# Mutations in a minibinder designed against a Paenibacillus STAS/SEC14 protein

Target, a STAS/SEC14 domain-containing protein from Paenibacillus (possibly one domain of it): MSTANVLDKQKRIIEIKWIGLPKPEEVDRLTERVLLLRSEFSSPTFKVLVDMRESLVFSKESQARLVEHQRQLRDSGMSHAAIITQKALTTMQLKRSAREAGNDTESHFENADEALGFLQSQA

Starting binder, 80 residues: SKYLQKKYKKKQKKVLEAALSQVTSEEKKAQLRELHNIFLDEVDDVYEGDGAHDPDGEKEAYAQMILNNYKSMAQTIINQ

The two are predicted to dock like this:
Amino acid sequence: MSTANVLDKQKRIIEIKWIGLPKPEEVDRLTERVLLLRSEFSSPTFKVLVDMRESLVFSKESQARLVEHQRQLRDSGMSHAAIITQKALTTMQLKRSAREAGNDTESHFENADEALGFLQSQA
Amino acid sequence: SKYLQKKYKKKQKKVLEAALSQVTSEEKKAQLRELHNIFLDEVDDVYEGDGAHDPDGEKEAYAQMILNNYKSMAQTIINQ
Repeated sequence: MSTANVLDKQKRIIEIKWIGLPKPEEVDRLTERVLLLRSEFSSPTFKVLVDMRESLVFSKESQARLVEHQRQLRDSGMSHAAIITQKALTTMQLKRSAREAGNDTESHFENADEALGFLQSQA
Repeated sequence: SKYLQKKYKKKQKKVLEAALSQVTSEEKKAQLRELHNIFLDEVDDVYEGDGAHDPDGEKEAYAQMILNNYKSMAQTIINQ
């Protein structure tokens, strides 16, 4: 079951972990969860660590919801997203969704410590 | 080409059949079939899409990469 939690309140980092084969309604649920967590920050921006290491792949239906997920996070102030992914196809699906959403916030990493360090170095 | 598209979809079906023979859980079988449908769509996108999936024009190389990922993810489900 995919999850979202505040990873660092002071640096305004929310962690999203995608797990298995996320269904469209699970993507929507995670969007609502992230927006709820984001609402606790007083700053106009926030950052997201996206852990894809336990996900397999997204269906076309889930990818459509992922595009809307990215649009909603951007509209709510997502300034940087650090993606941890080690699978070529999953990386391609995320890049496709980001292009369609007009989401230019993503940086891709294979190493979790590098991804977190990148986010911690941003304002 | 439709020949290469059909070739890779046939290879994916053989992977599914082998994977289904290795599991008894109906939940795992359902996951394997869902995975198969997703990967069929990915192959279709390579050969029927607008080129966003194969920016270098290397359609067979992309189809092979998709097949390799499918084999790996099917094994992950088997091993759960």

The target site comprised loop residues L21, K23, L56 to S59 and K87, together with helical residues K60, Q63, A88 to T90, M92, Q93 and R96. The binder faced it mainly with helices 2 and 3. No binder was made or assayed, and all structures and binding effects are computed predictions. Each trial mutated the baseline, meaning the best binder up to that point, and was compared with it.

## The target loops at L21 and L56 to S59

Trial 1 introduced I38V in helix 2, where isoleucine had packed against target V57, F58 and S59. Predicted binding was weaker, and the starting design remained the baseline. Valine kept V57 and S59 but lost F58, while binder T76 lost target L56. Shorter by one carbon, valine probably filled this spot less completely.

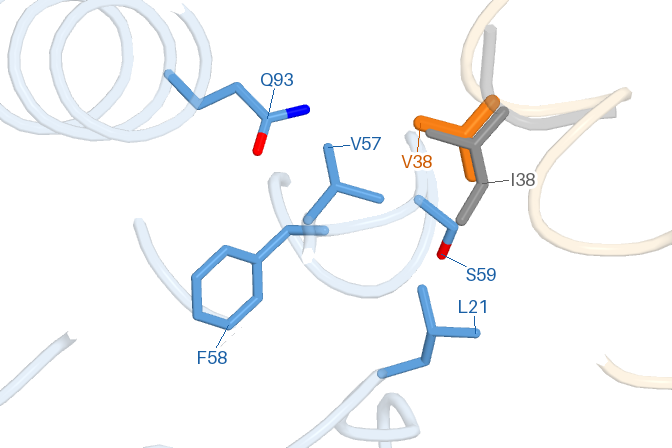
I38V near target V57, F58 and S59, with the old side chain in gray, the new one in orange and target residues in blue. Here and below, any dashes link polar atoms that lie close in one sampled model; the text goes by what most predictions agree on, which may be fewer bonds.

In trial 2, E34K replaced a helix 2 glutamate that rested on target L21. The calculation disfavored the mutation, and it was dropped. Lysine only grazed target L21 and K23, and its positive charge may have been unwelcome beside that of K23.

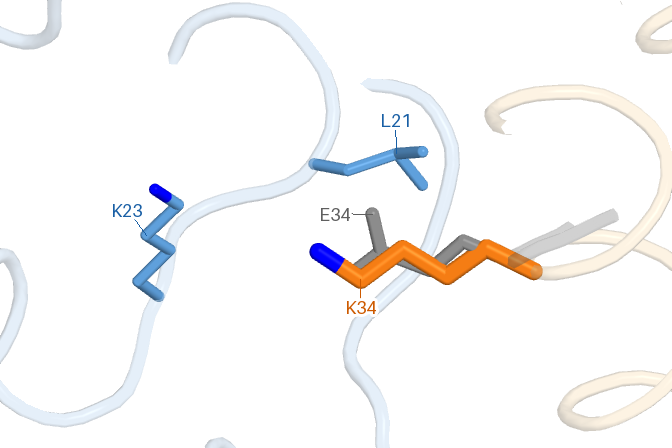
E34K with target L21 and K23.

Trial 3 tested M73D in helix 3, where methionine lay against target L56, V57 and K87. This was predicted to improve binding and became the baseline. Aspartate gave up the packing on V57, retained L56 and formed a salt bridge with K87. Pairing with the lysine's charge apparently outweighed the lost nonpolar contact.

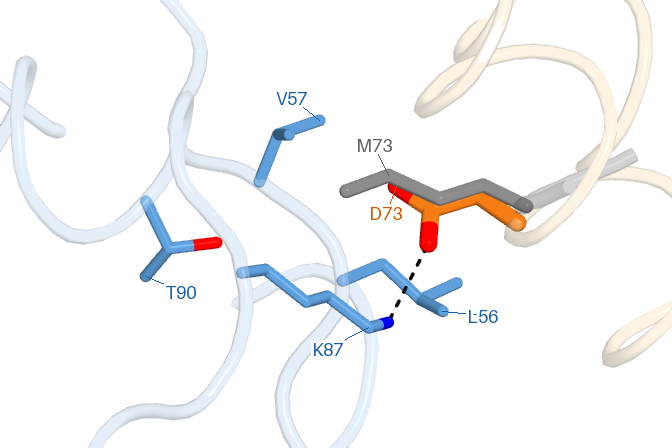
M73D with target L56, V57, K87 and T90.

Trial 4 made I38L, exchanging the isoleucine on target V57, F58 and S59 for its isomer. The variant was inferior by the score and was not kept. Like valine, leucine held V57 and S59 but missed F58. Helix 3 gained contacts, but binder D41 lost its packing on target K60, and binder D45 lost a salt bridge that the baseline made with target R96. Because leucine matches isoleucine in size, shape seemed to matter as well as bulk.

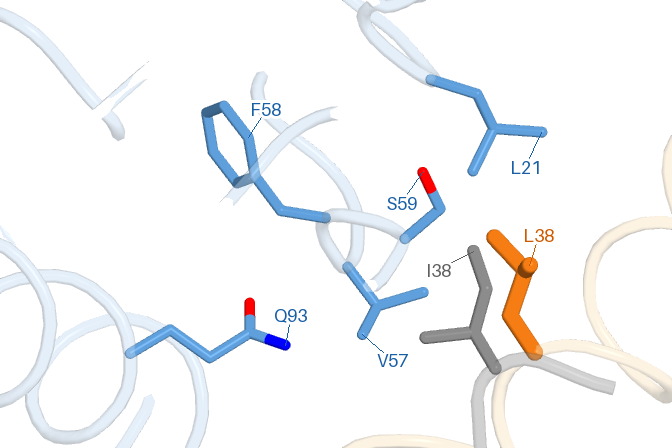
I38L with target V57, F58 and S59.

L35N, in trial 5, altered a helix 2 leucine that only brushed target L21, L56 and V57. It was predicted to impair binding and was discarded. Asparagine stayed in faint contact with L56 and V57. Although helix 3 again gained contacts, helix 2 lost the baseline's salt bridges to target K23 and R96 and its packing on K60. The leucine may have helped seat this helix, a role that a small polar residue would fill poorly.

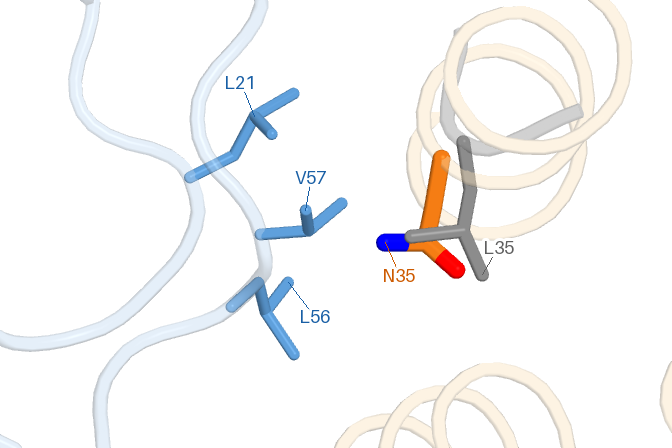
L35N with target L21, L56 and V57.

## Helix 3 and target K87 to T90

Trial 6 lengthened a helix 3 side chain with N69Q. The asparagine had packed on target L89. Predicted binding was stronger, and the mutation joined M73D in the baseline. Glutamine packed on both K87 and L89 and hydrogen-bonded to T90 and to the backbone of A88 and L89, although binder D45 lost its bridge to target R96. The extra methylene probably brought the amide within reach of the start of this target helix, where exposed backbone groups typically need partners.

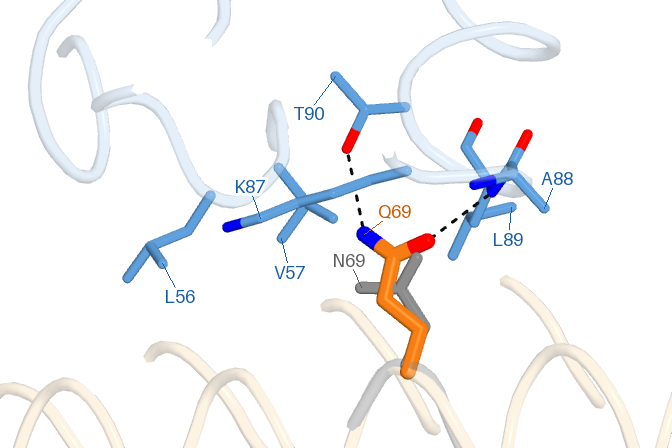
N69Q with target K87, A88, L89 and T90.

In trial 7, D73F replaced the aspartate that touched target L56 and paired with K87. The calculation strongly disfavored it, so D73 stayed. Phenylalanine packed on L56, V57 and K87, much as methionine had, but could form no salt bridge. Binder Q69 also lost target K87 and T90, and binder M65 lost target A88. The ring probably both removed a useful charge and disturbed the neighboring contacts.

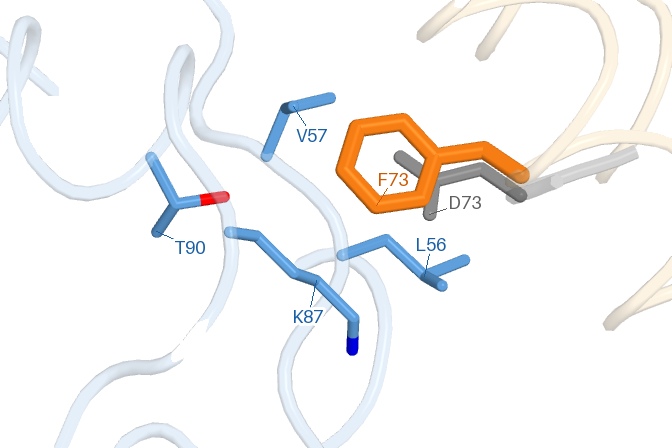
D73F with target L56, V57, K87 and T90.

## The binder loop and target L21 and K23

Trial 8 placed G51D in a binder loop, at a glycine with no persistent target contact. Predicted binding was essentially unchanged, and the baseline was retained. Aspartate found no steady partner either, consistent with a position outside the interface.

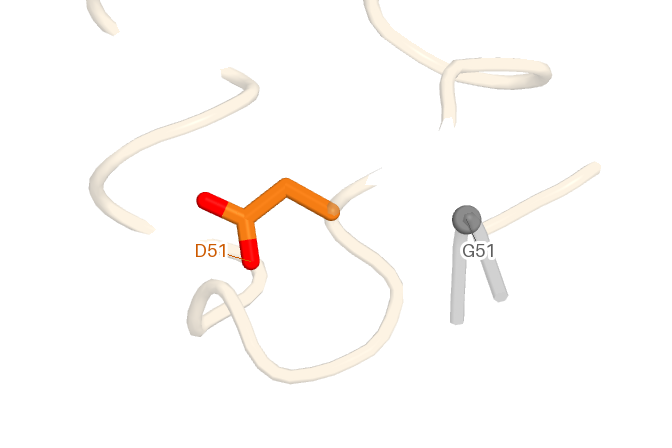
G51D, with the old binder superimposed on the new pose and no target residue near enough to draw.

Trial 9 made Q31E in helix 2, where glutamine lightly touched target L21. The two designs were comparable by the score, and Q31 was kept. Glutamate packed more fully on L21, but a charged side chain presumably had little to gain from leucine.

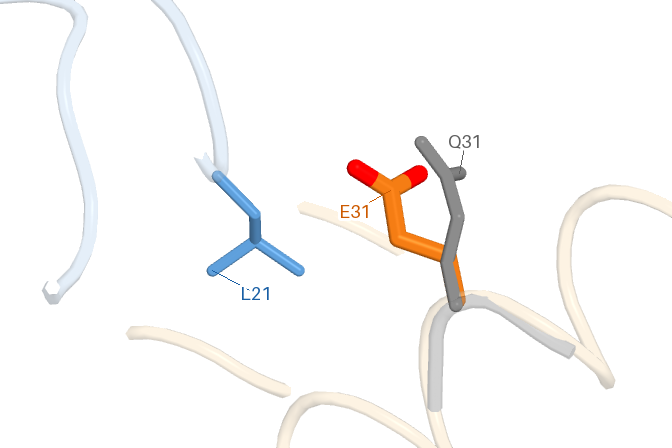
Q31E with target L21.

E34D, in trial 10, shortened the glutamate that in this baseline packed on target L21 and formed a salt bridge with K23. The calculation showed no clear preference, so the baseline stood. Aspartate lost the bridge and made only glancing contact with L21. Those contacts therefore seemed dispensable, and the earlier penalty for lysine more likely reflected its positive charge.

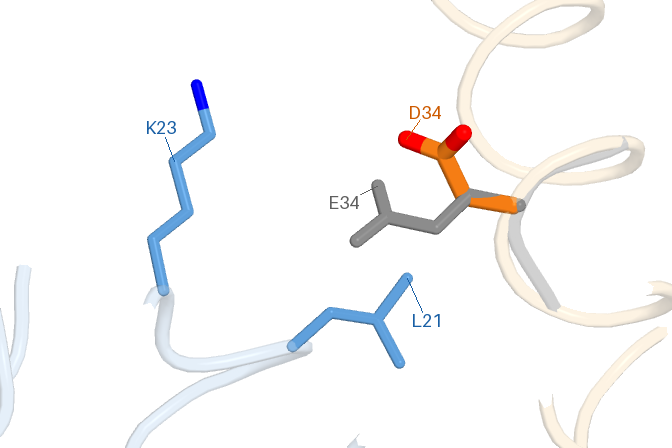
E34D with target L21 and K23.

## The target helix from A88 to R96

Trial 11 removed a helix 2 charge with E42Q. The glutamate had packed on target L89, hydrogen-bonded to Q93 and formed a salt bridge with R96. The mutation was predicted to impair binding and was set aside. Glutamine made only marginal contact with F58, L89 and Q93. Helix 3 mostly gained contacts, but binder I38 lost target F58 and binder D41 lost target K60. As the two side chains are nearly the same shape, the charge was the likely anchor.

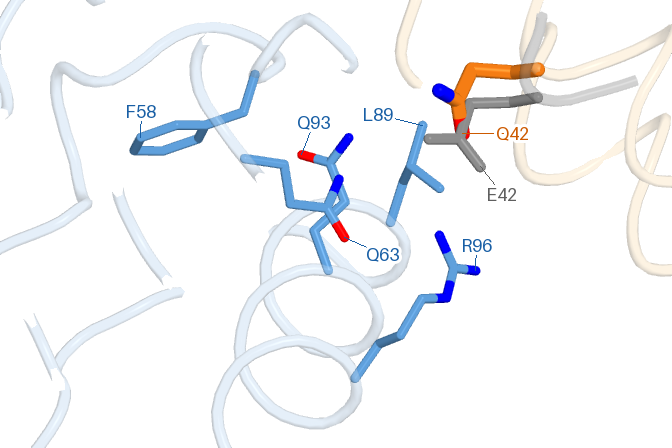
E42Q with target F58, L89, Q93 and R96.

Trial 12 reversed that charge with E42K, again replacing the partner of target L89, Q93 and R96. Predicted binding was weaker, and E42 remained. Lysine instead packed on target V57 and hydrogen-bonded to the backbone of F58. Binder I38, F39 and D41 each lost packing, despite some gains on helix 3. The new hydrogen bond evidently did not make up for the missing pairing with R96, which lysine would tend to repel.

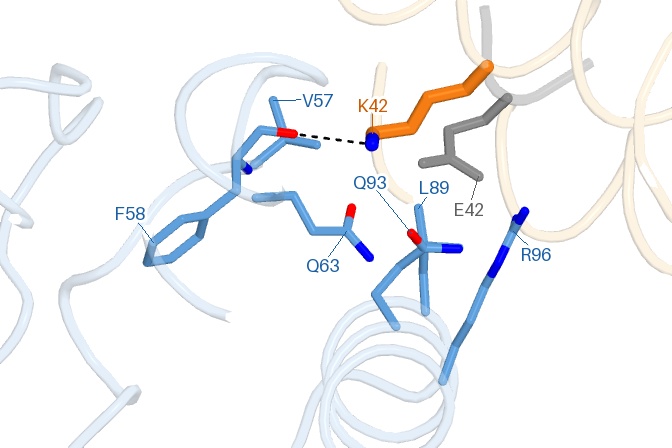
E42K with target V57, F58, L89, Q93 and R96.

In trial 13, Q69D replaced the glutamine that packed on target K87 and L89 and hydrogen-bonded to A88, L89 and T90. The result was inferior by the score and was not adopted. Aspartate kept only the packing and backbone hydrogen bond with L89. Like asparagine, it was probably too short to engage the rest of the segment.

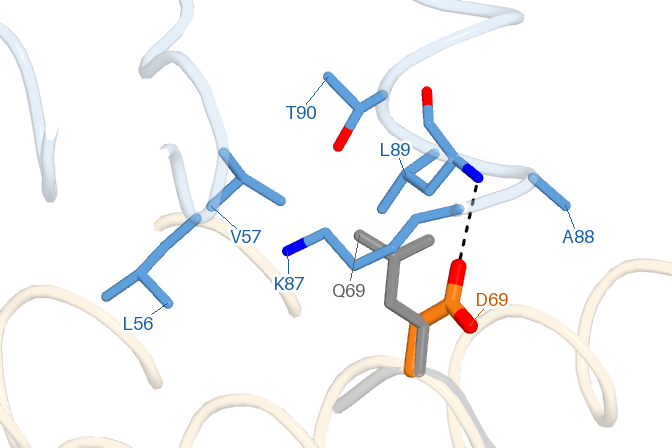
Q69D with target K87, A88, L89 and T90.

Trial 14 combined E17K in helix 1, F39M in helix 2 and P55S in a loop. F39 had packed on target V57 and L89, whereas E17 and P55 had no lasting target contact. The calculation favored the combination, and all three entered the baseline. Methionine kept the same partners, and K17 and S55 made no steady contact. Binder M65 gained target M92, while binder Q69 lost its hydrogen bond to target A88. These shifts did not clearly explain the gain, which could not be assigned to any one mutation.

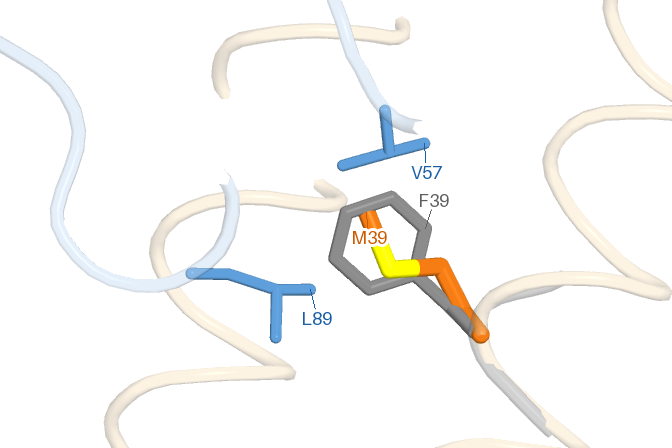
F39M with target V57 and L89.

Trial 15 introduced Q69I, at a glutamine that still packed on target K87 and L89 and hydrogen-bonded to T90 and the L89 backbone. The mutation was predicted to impair binding, so Q69 was retained. Isoleucine packed only on L89, and binder M65 and I66 lost target M92 and L89, respectively. A nonpolar side chain cannot make the amide's hydrogen bonds, suggesting that this position needed polarity as well as reach.

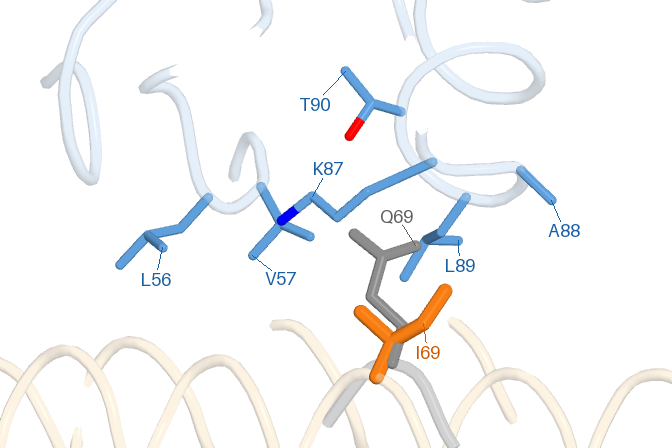
Q69I with target K87, A88, L89 and T90.

Trial 16 combined Q31M and E48D in helix 2 with M65L in helix 3. Q31 had skimmed target L21, E48 had no regular contact, and M65 had packed on target A88, L89 and M92. Predicted binding was about the same, and none was carried forward. M31 packed on L21, D48 remained without a partner, and L65 kept all of methionine's partners. The largely preserved contacts fit this result, though opposing effects could have cancelled.

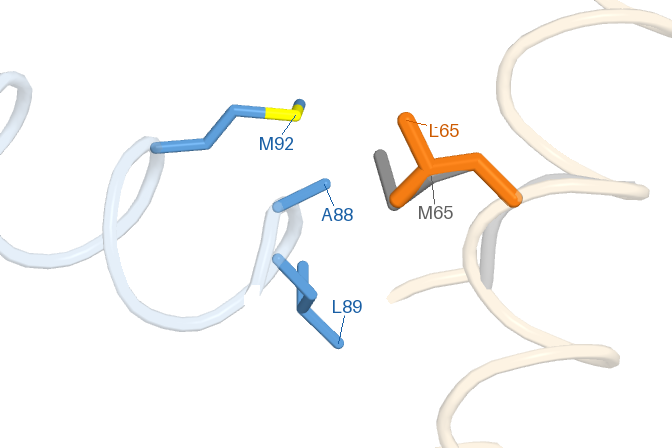
M65L with target A88, L89 and M92.

## The complete interface

The best design came from trial 14 and carried E17K, F39M, P55S, N69Q and M73D. It was far superior to the start by the score, and its interface was predicted with confidence.

Final binder: SKYLQKKYKKKQKKVLKAALSQVTSEEKKAQLRELHNIMLDEVDDVYEGDGAHDSDGEKEAYAQMILNQYKSDAQTIINQ

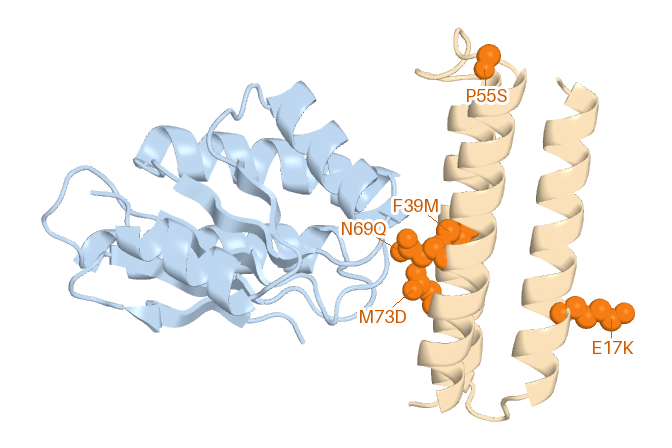
The final complex, with the target in pale blue, the binder in pale orange and side chains that differ from the start as orange spheres.

The predictions favored a binder that set nonpolar packing between well-placed polar groups. On helix 2, they favored isoleucine at 38 against target V57, F58 and S59, and glutamate at 42, which paired with target R96 and hydrogen-bonded to Q63 and Q93. Leucine at 35 was preferred to asparagine, and either acid suited position 34 near target K23. On helix 3, they favored glutamine at 69 for the target's K87 to T90 segment and aspartate at 73 for K87.

Binder M39, Y62, M65 and I66 covered the nonpolar patch of target V57, A88, L89 and M92, binder T76 and I77 rested on target L56, and binder D41 and D45 met target K60, although none of these positions was tested alone. The calculations disfavored lysine at 34, valine or leucine at 38, loss or reversal of the charge at 42, a short or nonpolar residue at 69, and a large nonpolar residue at 73, especially phenylalanine.